# Editing a minibinder against a Bacillales N-acetyltransferase

Our target was UDP-4-amino-4,6-dideoxy-N-acetyl-beta-L-altrosamine N-acetyltransferase from Bacillales.

Target sequence: MIQFERLKEDHLDLVLKWRTSSFVTRYMYTDIDGDRTKHQAWFESISQSETDLYWVAVINAVPVGVISLSDIHHLHKRATFGYYIGEEKYRIYGGILPLYLYNHVFTNLSLNKLTAEVMEGNDKVVKLNMFHGFQMVGTRKEHVIKHGKSHDVHLMELLKSDWEKKGHLFKKYTGAFE

Starting binder: MEDYETLSFFRALPPDDREYVLKKARKLVRKNPALTIEQAILSVFFEYGFDPDNPDPRLRSIVKKFEKAFLKQ

Co-folded model of the target and the binder:
Amino acid sequence: MIQFERLKEDHLDLVLKWRTSSFVTRYMYTDIDGDRTKHQAWFESISQSETDLYWVAVINAVPVGVISLSDIHHLHKRATFGYYIGEEKYRIYGGILPLYLYNHVFTNLSLNKLTAEVMEGNDKVVKLNMFHGFQMVGTRKEHVIKHGKSHDVHLMELLKSDWEKKGHLFKKYTGAFE
Amino acid sequence: MEDYETLSFFRALPPDDREYVLKKARKLVRKNPALTIEQAILSVFFEYGFDPDNPDPRLRSIVKKFEKAFLKQ
């Protein structure tokens, strides 16, 4: 039903469309332009990376969003988590998709901790993360400048042990990654 | 059957609140057949209830009770 395909070249036009839309980029640190050459270079960088994994979430053969790990550190068993829903019509999946990644990370990837960065004002995602078992660990003041304005960034973390306490309710949210 | 803590909280809501949330969840399932009813209930909370810009004051009230009971350490 829900599958997570590794980001591939044939996803790139769709991902560019999403990443240039206001729905997707409202709380992202940067906007990108529609430059296909820069987008292709980014894809090649990610494809070569040993510390980044990107997937396209697919529901009934329809791509609905992107989910990722970055800054993967194998010695310290941690990574940074991020995701987005590509279009407003798929927003109903926004609180469900990350459950699949948490199960994958803590069961299959031998990681111990996920970190998340949430731009100030995105209160929905802060509440969602807390419901999933993330804890607030701090706020980086004036961390991002976007459209001439400074924004604080909330730092949140999810430990494997905390996921096991709360996440047992969501153990059935398993899917094929890769 | 698995323990569904979200469903347990849903079941603990006042009956009128449960029916209101369930009505919205059934609408989501009709439009999105890939969802189970349990997933739709979660989406009602996660995508609409937690959204401070959501124009549904009754859902926001239900979610405030949920936040106090469930999200506090």

The structures and outcomes here are computed predictions, plausible but untested by experiment.

## Helices 3 and 4

Let's begin in the binder's helix 4, with phenylalanine 66 to methionine. Phe66 had no lasting contact with the target. Predicted binding after this edit was stronger, so the variant became the parent, our best design so far and the base for further edits. Met66 reached the target's Phe131, perhaps because a flexible chain could settle where a rigid ring could not.

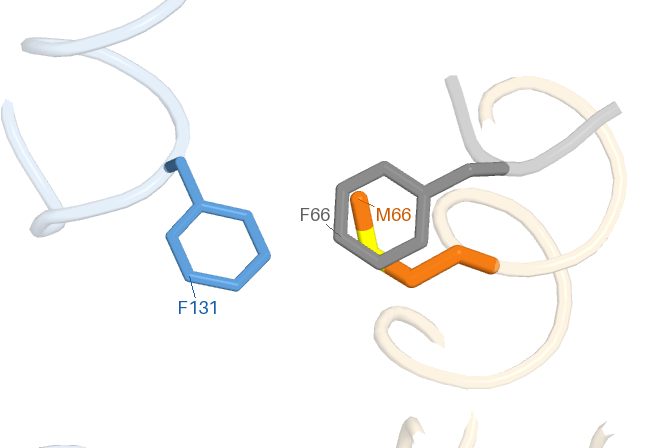
Phenylalanine 66 to methionine near the target's Phe131, with old side chains in gray, new ones in orange and target residues in blue. The close-ups each come from a single predicted structure, whose polar contacts are dashed; the text goes by what most predictions agree on, which may be fewer bonds.

Next came phenylalanine 46 to histidine, phenylalanine 50 to tyrosine and proline 52 to aspartate. In helix 3, Phe46 lay against the target's Gly95, Ile96, Leu128 and Phe131, and Phe50 against its Lys124, Lys127, Leu128 and Phe131. Pro52, in a loop, grazed its Asp123 and Lys124. For modelled binding, the combination was highly unfavorable. No reliable complex emerged. Polar groups probably suited this greasy patch poorly, though we can't single out one edit.

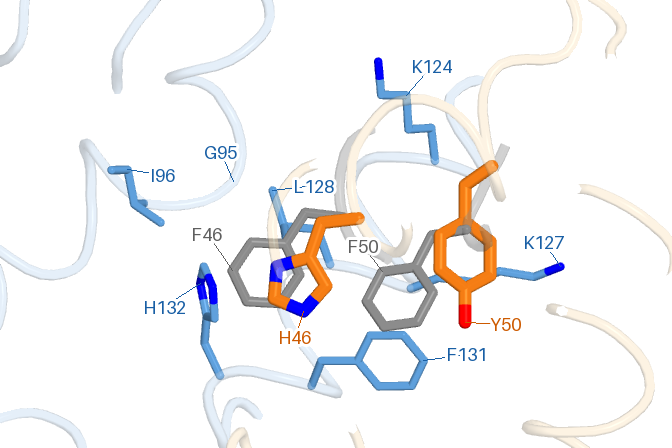
Phenylalanine 46 to histidine and phenylalanine 50 to tyrosine, with target residues including Ile96, Leu128 and Phe131.

Then we had threonine 6 to leucine with glutamate 47 to aspartate. Thr6, in a loop, brushed the target's Leu169 and Lys172. Glu47, in helix 3, hydrogen-bonded to the backbone of the target's Gly94 and Gly95 and formed a salt bridge with its Lys124. Set against the parent, predicted affinity came out far behind. Leu6 found no partner, while Asp47 kept the salt bridge but lost the glycine bonds. The shorter acid may have lacked the reach.

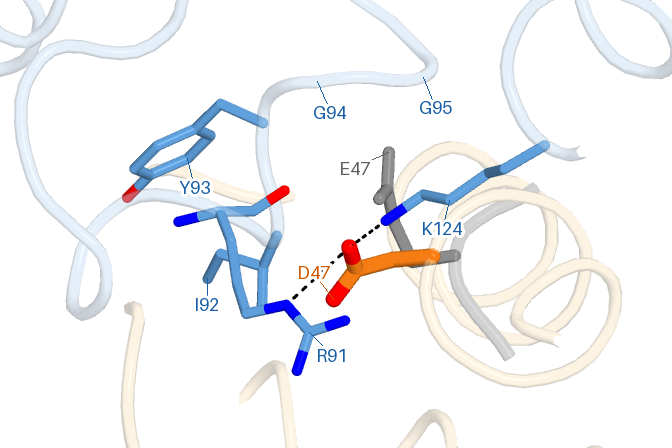
Glutamate 47 to aspartate, with the target's Arg91, Gly94, Gly95 and Lys124.

Back in helix 4, we had glutamate 67 to proline and phenylalanine 70 to histidine. Glu67 paired with the target's Lys127, and Phe70 touched its Phe131 and Lys166. According to the prediction, this variant bound worse than the parent. The salt bridge vanished, and His70 retained only Phe131. Proline, lacking a backbone NH, may also have strained the helix.

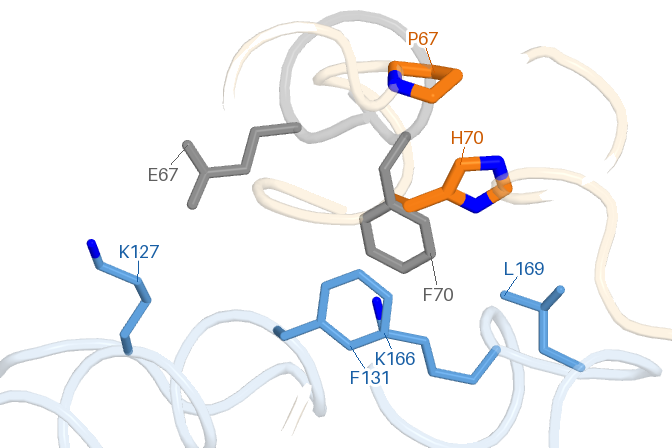
Phenylalanine 70 to histidine and glutamate 67 to proline, with the target's Lys127, Phe131 and Lys166.

Now consider glutamine 39 to lysine, in helix 3, where Gln39 rested against the target's Tyr173. Binding after this edit was predicted to be much weaker. The binder could no longer be placed with confidence, suggesting that a positive charge was unwelcome in these largely nonpolar surroundings.

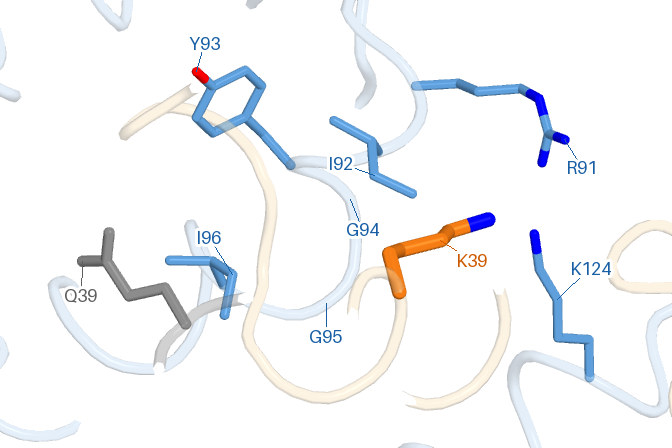
Glutamine 39 to lysine, with the variant laid onto the parent's pose near the target's Ile92, Tyr93 and Ile96.

The same helix then took glutamate 38 to isoleucine, phenylalanine 46 to proline and glutamate 47 to tyrosine. Glu38 made a salt bridge to the target's Lys172 and a hydrogen bond to its Tyr173; Phe46 covered the greasy patch, and Glu47 held the glycine backbone. The computed effect on binding was strongly unfavorable. There was no trustworthy pose, plausibly because two acids and a large ring had gone while a proline entered the helix.

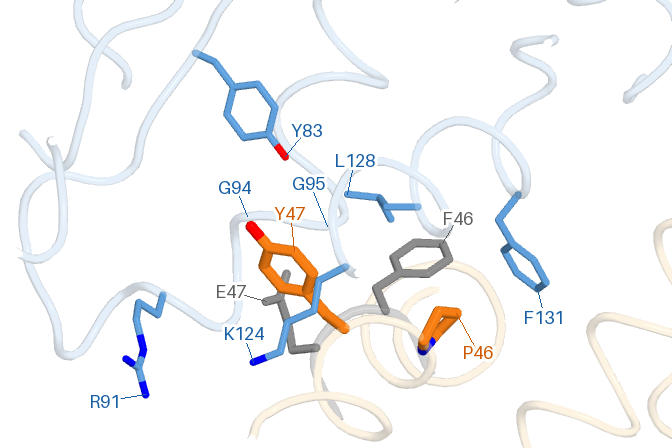
Glutamate 47 to tyrosine and phenylalanine 46 to proline, with the target's Gly95, Lys124, Leu128 and Phe131.

## The loops and the face of helix 3

Just past helix 3 came aspartate 51 to phenylalanine. In the parent, Asp51 only skimmed the target's Lys124. This variant's modelled affinity fell far behind the parent's. Phe51 leaned on the target's Arg91 and Lys124, but the binder's Leu42 and Phe46 both lost hold of the target's Ile96. An acid probably suited those basic neighbors better, and the ring may have displaced the helix.

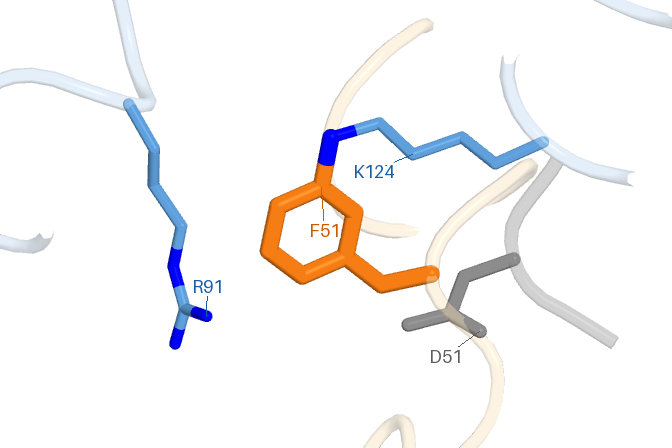
Aspartate 51 to phenylalanine, with the target's Arg91 and Lys124.

Next were asparagine 32 to glutamine and leucine 42 to phenylalanine. Asn32, in a loop, touched the target's Ile92, while Leu42, in helix 3, sat against its Ile96 and Phe170. The prediction had this variant binding far worse than the parent. Gln32 added the target's Tyr93, and Phe42 met its Phe131, Phe170 and Tyr173. Yet positions 42 and 46 both lost Ile96 again, so the larger ring may have propped the surfaces apart.

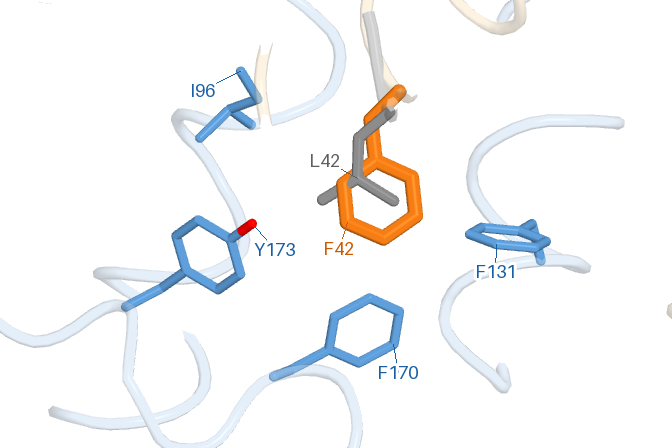
Leucine 42 to phenylalanine, with the target's Ile96, Phe131, Phe170 and Tyr173.

Near the binder's N-terminus, we had glutamate 5 to proline, at a loop position with no regular target partner. Expected binding afterward was weaker. Pro5 had no partner either, and contacts elsewhere were both gained and lost, leaving no clear explanation.

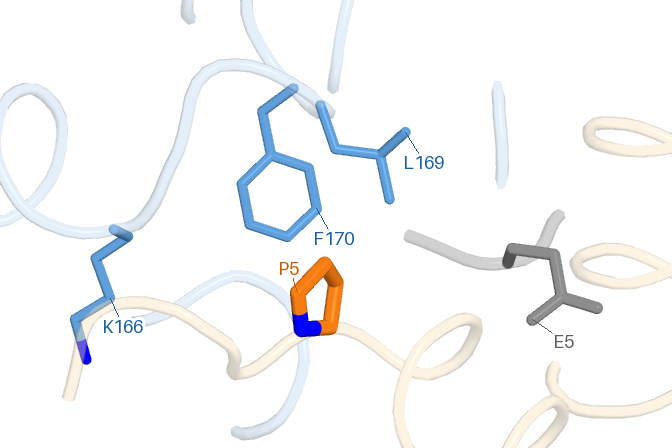
Glutamate 5 to proline, with the parent laid onto the new pose near the target's Lys166, Leu169 and Phe170.

Threonine 6 to leucine then returned, alongside phenylalanine 46 to threonine. Recall that Thr6 brushed the interface's edge, while Phe46 covered the greasy patch. The pair was predicted to be very unfavorable for binding. Leu6 again held nothing, and Thr46 kept the target's Gly95 and Leu128 but lost Ile96 and Phe131. Threonine was probably too small and polar, though Leu6 could share responsibility.

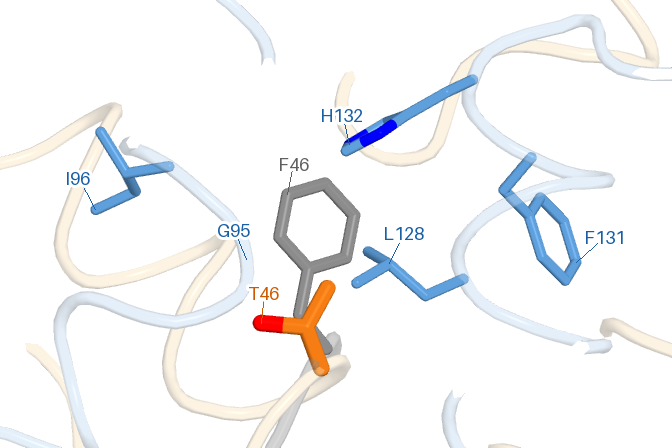
Phenylalanine 46 to threonine, with the target's Gly95, Ile96, Leu128 and Phe131.

Then came asparagine 32 to phenylalanine with glutamine 39 to methionine. The old residues touched the target's Ile92 and Tyr173, respectively. Computed affinity came out ahead, and both edits passed into the new parent. Phe32 covered the target's Ile92 and Tyr93, Met39 reached its Ile96, Tyr100 and Tyr173, and the binder's Pro33 gained a backbone hydrogen bond to Tyr93. Either edit may have helped by burying nonpolar surface. Notice that methionine offered lysine's flexibility without the charge.

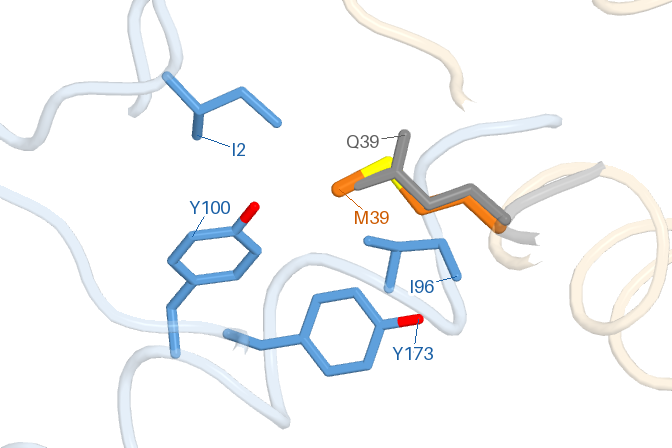
Glutamine 39 to methionine, with the target's Ile2, Ile96, Tyr100 and Tyr173.

## Around the rim

At the binder's C-terminus, we had glutamine 73 to arginine. Gln73 did not engage the target. According to the prediction, this variant bound much as the parent did, and it was not kept. Arg73 stayed clear too, which probably explains the indifference.

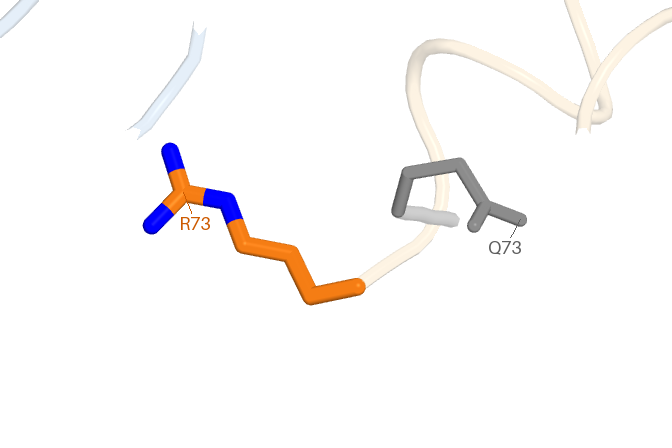
Glutamine 73 to arginine, with the parent laid onto the new pose and no target residue close enough to draw.

Next came proline 33 to isoleucine and tyrosine 48 to proline. Pro33, in a loop, made that backbone bond to the target's Tyr93, and Tyr48, ending helix 3, touched its Ile92. Predicted binding was about the same, so the parent stayed. Ile33 preserved the bond and added the target's Ile59 and Val62, while Pro48 lost contact. Gains and losses may have cancelled.

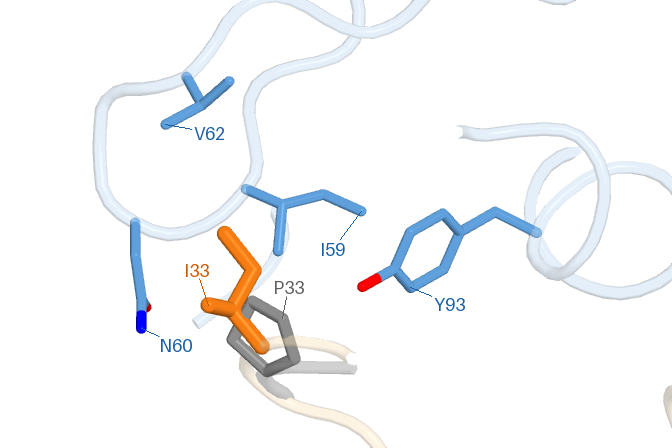
Proline 33 to isoleucine, with the target's Ile59, Asn60, Val62 and Tyr93.

Then we had glutamate 38 to aspartate, arginine 60 to aspartate and methionine 66 to leucine. Glu38 held the target's Lys172 and Tyr173. In helix 4, Arg60 had no target partner, and Met66 touched the target's Phe131. The modelled effect on binding was favorable, and all three were carried forward. Asp38 kept both polar links and nestled against Tyr173, while the binder's Met39 gained the target's Ile2 and Phe46 gained its His132. The shorter acid may have allowed a closer fit, but no edit was isolated. Neither Asp60 nor Leu66 engaged the target, so the methionine's contact was apparently dispensable.

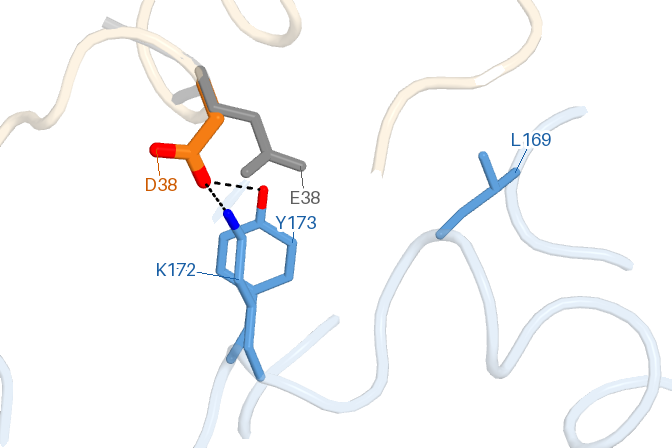
Glutamate 38 to aspartate, with the target's Leu169, Lys172 and Tyr173.

Now take leucine 7 to phenylalanine with leucine 71 to serine. Leu7, in a loop, lightly touched the target's Leu169 and Tyr173; Leu71, in helix 4, rested on its Met130 and Phe131. Predicted affinity came out behind the parent's. Phe7 reached the target's Phe170, but Ser71 let go of both partners, and that lost nonpolar cover may have outweighed the gain.

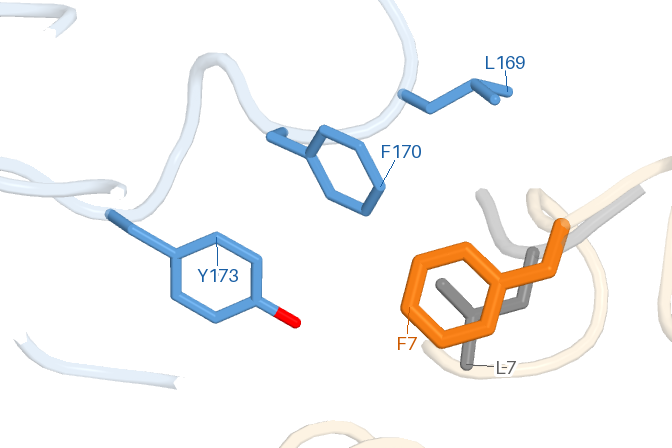
Leucine 7 to phenylalanine, with the target's Leu169, Phe170 and Tyr173.

## What the target wants

The best design carried Phe32, Asp38, Met39, Asp60 and Leu66, and was predicted to bind far better than the start.

Final binder: MEDYETLSFFRALPPDDREYVLKKARKLVRKFPALTIDMAILSVFFEYGFDPDNPDPRLDSIVKKLEKAFLKQ

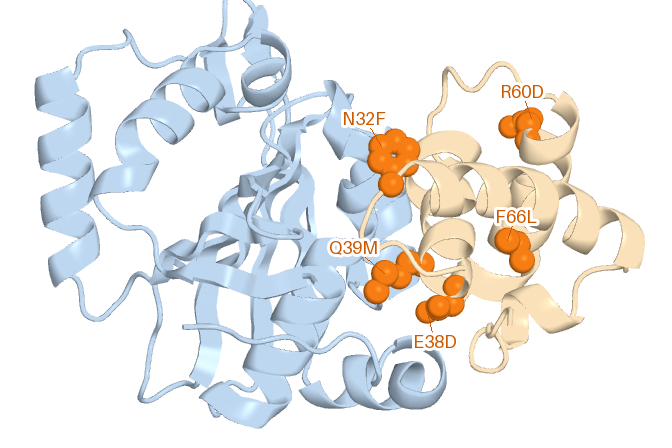
The final complex, with the target in pale blue, the binder in pale orange and side chains that differ from the start as orange spheres.

So what did the predictions favor? Helix 3 carried the interface, with flexible Met39, moderately sized Leu42 and aromatic Phe46 around the target's Ile96, and Phe50 over its Leu128 and Phe131. Nonpolar residues extended that cover: Phe32 on the target's Ile92 and Tyr93, and Phe70 and Leu71 on its Phe131.

Around this core, the predictions favored acids facing the target's basic residues: the binder's Asp38 at Lys172, Asp51 at Arg91, Glu67 at Lys127, and Glu47 at Lys124, where glutamate also reached the backbone of the target's Gly95.

They disfavored lysine at binder position 39, a ring at 51 and proline at 5. Less certainly, since those edits came in groups, they disfavored a ring at 42, a shorter acid at 47, proline at 46 or 67, and polar replacements at 46, 50, 70 or 71.